Researcher: Which surface does the binder cover? The target is a winged helix DNA-binding protein from Solirubrobacterales, and the binder is a 94-residue minibinder.

Target: MSAPTAQQTSGRARDVEHVAEGLVPRAGLLTRLLLPEGDRSLTRAEAALLAALEAGPRRVTELAGVLAFAQPTVTQLVGRLDGRGLLERARDPQDGRAVRVTLTPAGRRELATVRASYRTVLREKLADRSDEQVRALAQAIDVLDDLIAALRDDRGPA

Starting design: SYDENYEEIVAVLKKNRKEILDEVEKVKEEIAKEGGDALSEEDQMIKINGAPSEAFKRILRKNIFPKMSDHELRNLVDDLMMMPGFFERVFGNQ

Modeller: Binder helix 3 lies along the target's P36 to E46 stretch and reaches F69, T73 and R80. Helix 2 covers target Q76 and G79 and the strand residue R89. All structures and binding outcomes here are computed predictions, not measurements.

Researcher: With the starting design as the template, does the binder variant E42P/H71W/R74F at least match it?

Modeller: No, it is predicted to fall far short. Binder E42 forms a salt bridge with target R89, while H71 and R74 hydrogen-bond to the backbone of the target's P36 to S41 loop. The variant has no reliable placement, and the mutations cannot be blamed individually.

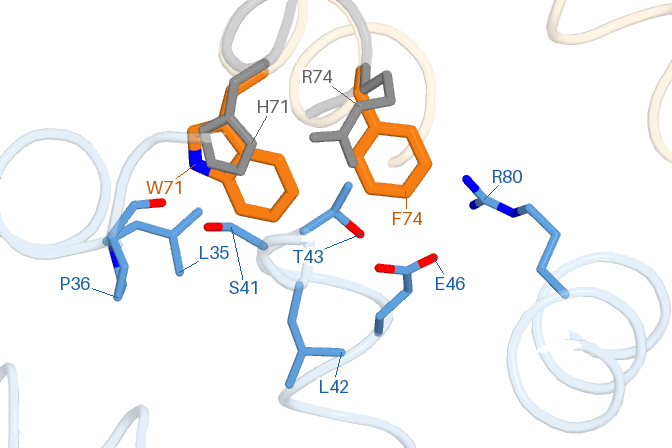
H71W and R74F, overlaid on the template's pose near target P36, S41 and R80, with old side chains gray, new ones orange and target residues blue. Throughout, dashed lines are the polar contacts of just the one model drawn; the description keeps to bonds found in a majority of the models.

Researcher: What is the effect of D79P?

Modeller: Negative, and strongly so in the prediction. Binder D79 pairs with target R44. Proline removes that charge and probably distorts helix 3, and no dependable complex emerges.

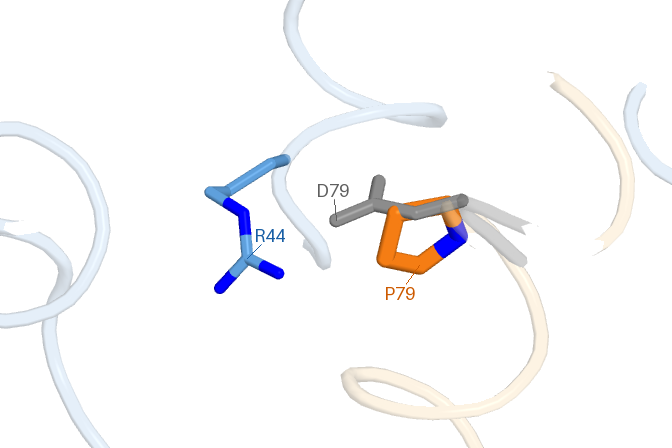
D79P beside target R44.

Researcher: Is E7P a favourable change?

Modeller: It is predicted to be neutral. Neither residue at this helix 1 position keeps contact with the target, which may explain why even proline is tolerated. The template keeps E7.

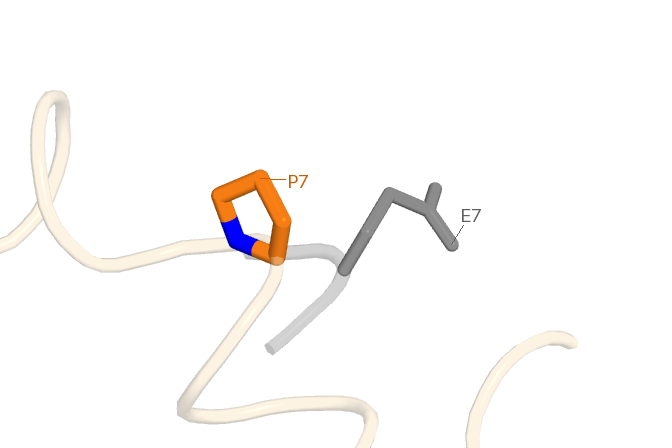
E7P, with no target residue near enough to draw.

Researcher: Does N49M/N75R/D79A clear the template's bar?

Modeller: No, predicted binding is far weaker, with no settled pose. Binder N49 only grazes the target, but N75 hydrogen-bonds to the backbone of target R44 and D79 pairs with its side chain. Swapping a nearby acid out and an arginine in could repel R44, though no mutation is isolated.

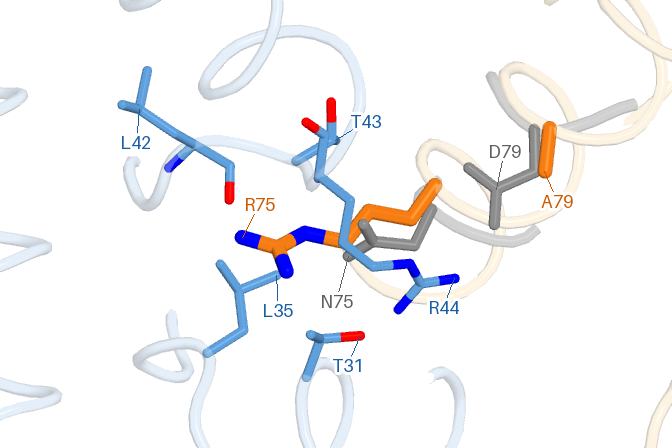
N75R and D79A, overlaid on the template's pose near target T43 and R44.

Researcher: What does G50H/R74N/D78V do?

Modeller: The predicted effect is strongly negative. Binder G50 lies by target Q76, R74 holds the target loop, and D78 bonds to target T43 and R80. Valine cannot make those polar bonds, but with the pose uncertain, any of the changes could be responsible.

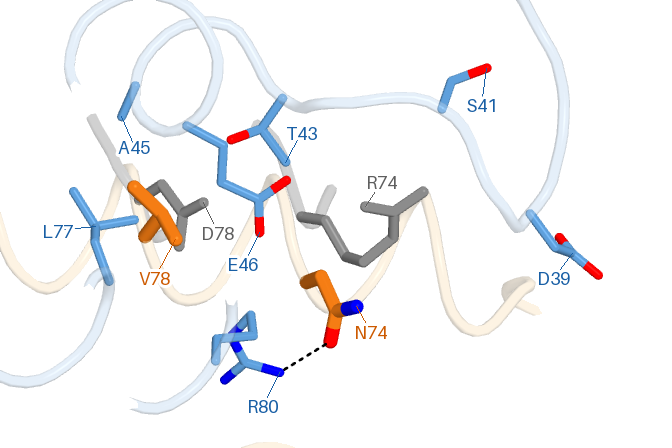
D78V and R74N near target D39, S41, T43 and R80.

Researcher: Is D43M/R74N/N75D favourable?

Modeller: No, it is computed to be very unfavourable. It gives up binder D43's salt bridge to target R89, shortens R74 and adds a charge beside target R44. No convincing pose remains to separate these effects.

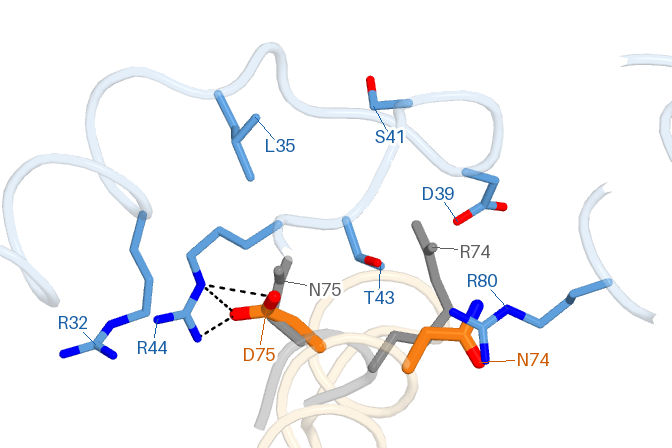
R74N and N75D near target S41, T43 and R44.

Researcher: Does D78Y alone keep up with the template?

Modeller: No, it is predicted to fall far behind. Binder D78 sits against target T43 and A45, hydrogen-bonding to T43 and pairing with R80. Tyrosine is bulky and uncharged, and yields no trustworthy pose. The aspartate seems to suit this spot despite the like charge of target E46 nearby.

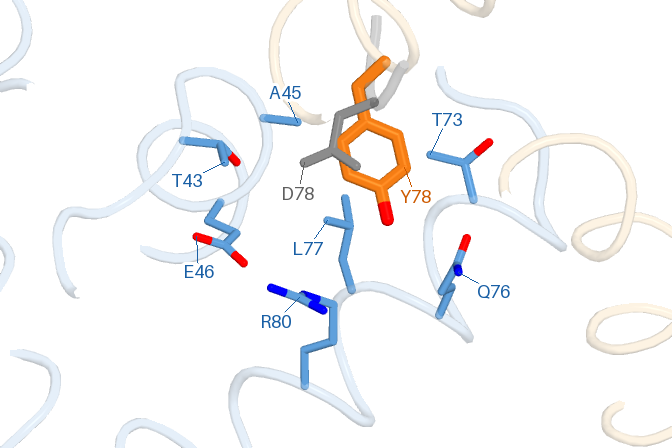
D78Y among target T43, A45, E46 and R80.

Researcher: And the effect of F87M?

Modeller: Neutral, by prediction. Binder F87, in helix 4, just brushes target T73, and methionine makes no lasting contact, so little seems to be at stake. The template stays.

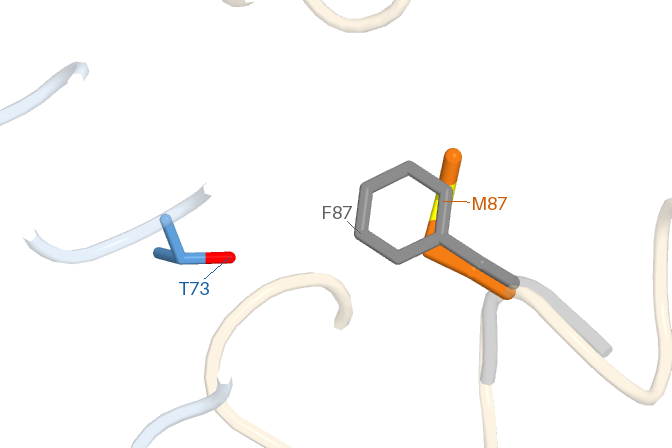
F87M near target T73.

Researcher: Is G50M a change for the better?

Modeller: No, it is predicted to be unfavourable. Glycine in helix 2 makes only faint contact with target Q76, and with methionine the placement becomes uncertain. There may be too little room for a large side chain.

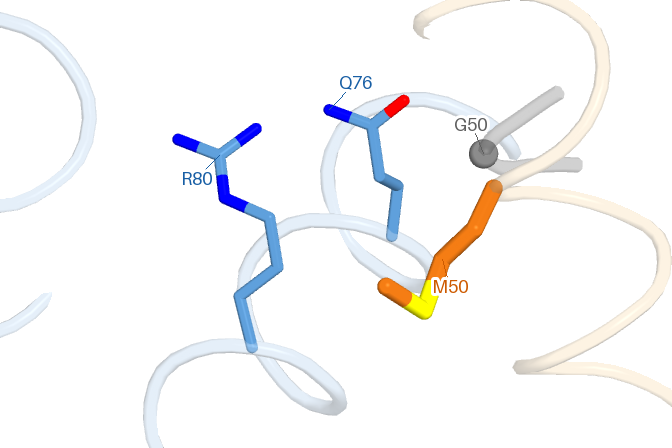
G50M near target Q76 and R80.

Researcher: Does R74G match the template?

Modeller: No, modelled binding is far worse. Binder R74 hydrogen-bonds to the backbone of target G38, D39 and S41. Glycine offers nothing in exchange and may loosen the helix, and the complex is no longer well defined.

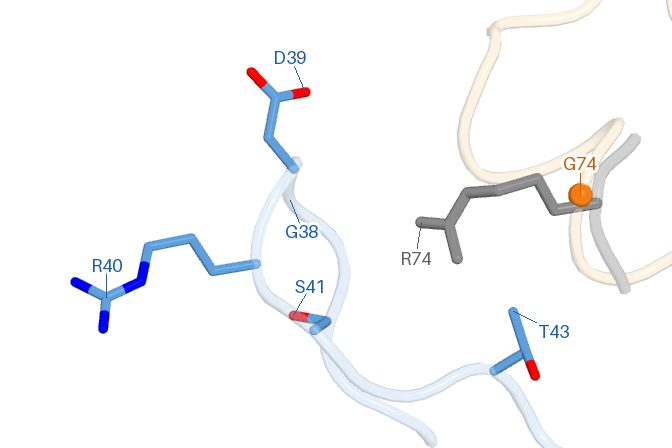
R74G beside target G38, D39, S41 and T43.

Researcher: What is the effect of N75D by itself?

Modeller: Neutral in the prediction. Aspartate keeps asparagine's packing on target T43 and R44 and its bond to the R44 backbone, and adds a salt bridge to R44. Binder R74 now lies near the similarly charged target R80, perhaps offsetting that gain. The template keeps N75.

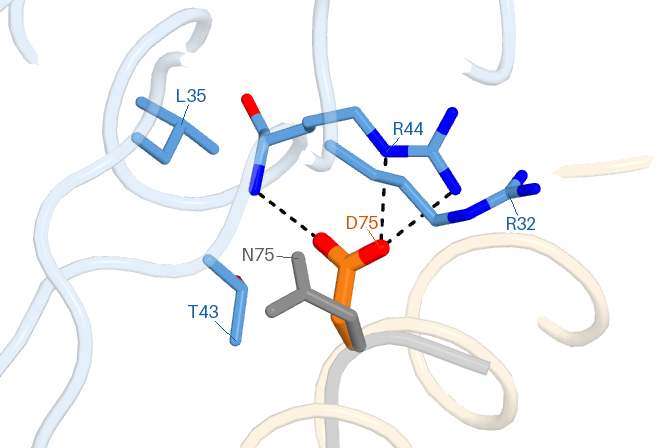
N75D beside target T43 and R44.

Researcher: Is N49M/R74L/M83Q favourable?

Modeller: Yes, it is predicted to be favourable, and it becomes the template. Binder M49 packs against target P72 and T75, which asparagine hardly reaches. L74 trades arginine's loop hydrogen bonds for packing on target T43 and R80. Position 83 has no steady contact either way, and binder E72 ends up near the like-charged target E37. Added nonpolar contact plausibly explains the gain, but no single mutation can take the credit.

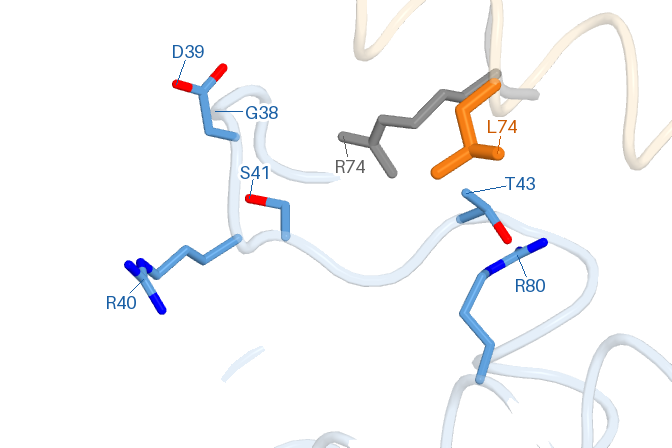
R74L near target S41, T43 and R80.

Researcher: Does M82V reach this new bar?

Modeller: Yes, it is predicted to surpass it by far, and is carried forward. Binder M82 rests on target A45 and F69. Valine keeps the F69 contact, and its backbone now hydrogen-bonds to that of target A70. The shorter side chain probably lets the backbones approach, outweighing the lost contacts with A45 and between binder M81 and target Q76.

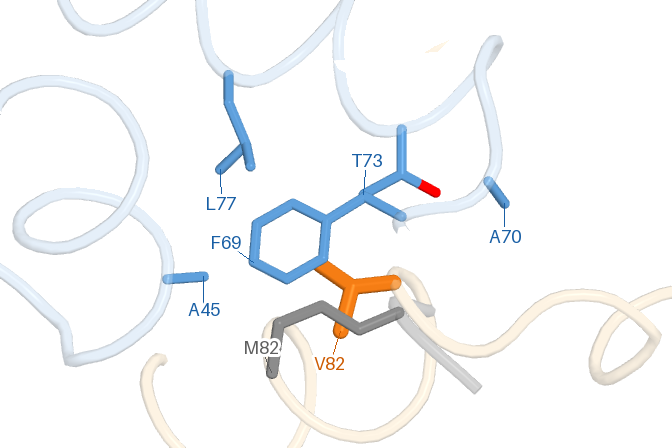
M82V near target A45, F69 and A70.

Researcher: What does S1F/D79F/Q83L do to binding?

Modeller: The computed effect is strongly negative, with no credible pose. Binder S1 makes no steady contact and Q83 only skims target A70. Losing D79's salt bridge to target R44 is the likeliest cause, though it is not isolated here.

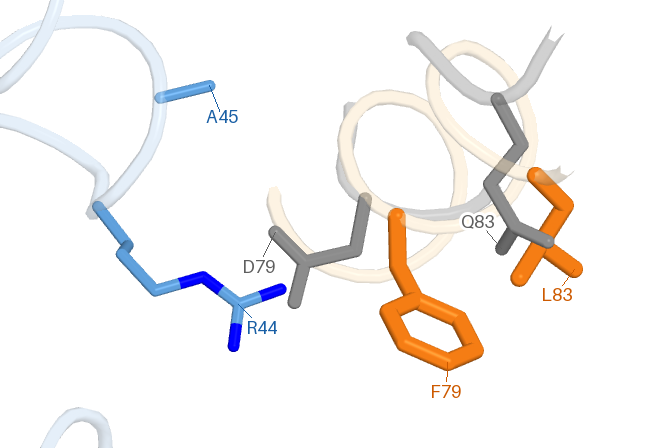
D79F and Q83L near target R44 and A45.

Researcher: Is E42M favourable?

Modeller: Yes, predicted binding improves, and the mutation is kept. Binder E42 pairs with target R89 and touches V99. Methionine gives up the charge but nestles against target V60, T75, V78, R89 and V99. Binder A38 gains contact with target R97, and L39 with R89 and A90, while I46 leaves R89. This largely nonpolar patch appears to suit a hydrophobic side chain, especially as binder D43 still pairs with R89.

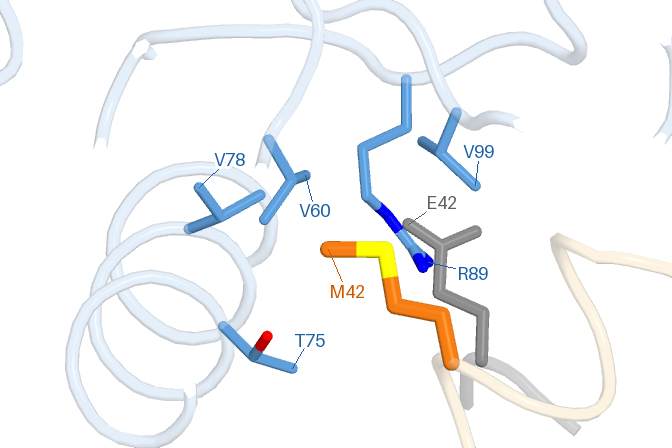
E42M among target V60, T75, V78, R89 and V99.

Researcher: Which design is best overall?

Modeller: The one carrying E42M/N49M/R74L/M82V/M83Q, which is predicted to bind far better than the start, with a confidently modelled interface.

Final design: SYDENYEEIVAVLKKNRKEILDEVEKVKEEIAKEGGDALSEMDQMIKIMGAPSEAFKRILRKNIFPKMSDHELLNLVDDLMVQPGFFERVFGNQ

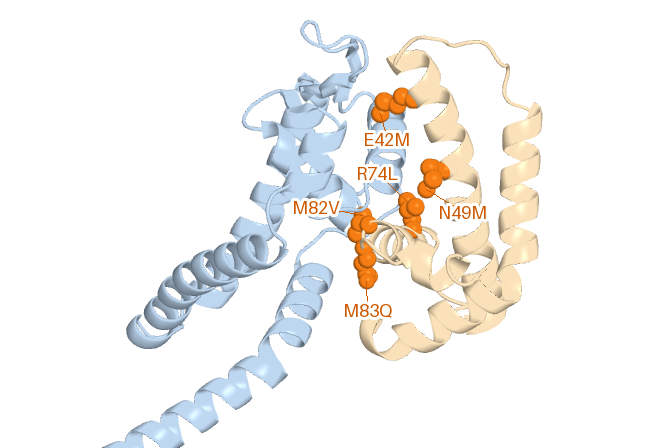
The final complex, with the target pale blue, the binder pale orange and side chains that differ from the start as orange spheres.

Researcher: What does this target want from a binder?

Modeller: The predictions favour a hydrophobic face on helix 2: methionine at binder 42 for the patch around target V60, V78 and V99, accompanied by L39, M45, I46 and M49. At its edges, binder D37 and D43 pair with target R91 and R89, and S53 bonds to Q76.

On helix 3, they favour keeping D78 for target T43 and R80, D79 for target R44, and asparagine or aspartate at 75 for the R44 backbone. Binder 82 does best as a compact valine against target F69. Position 74 works as arginine bonding to the loop or, alongside the mutations at 49 and 83, as leucine packing on target T43 and R80.

They argue against glycine at binder 74, a large side chain at 50 or 78, and proline at 79. Every design lacking D79 also fares poorly, so that acid is best left in place.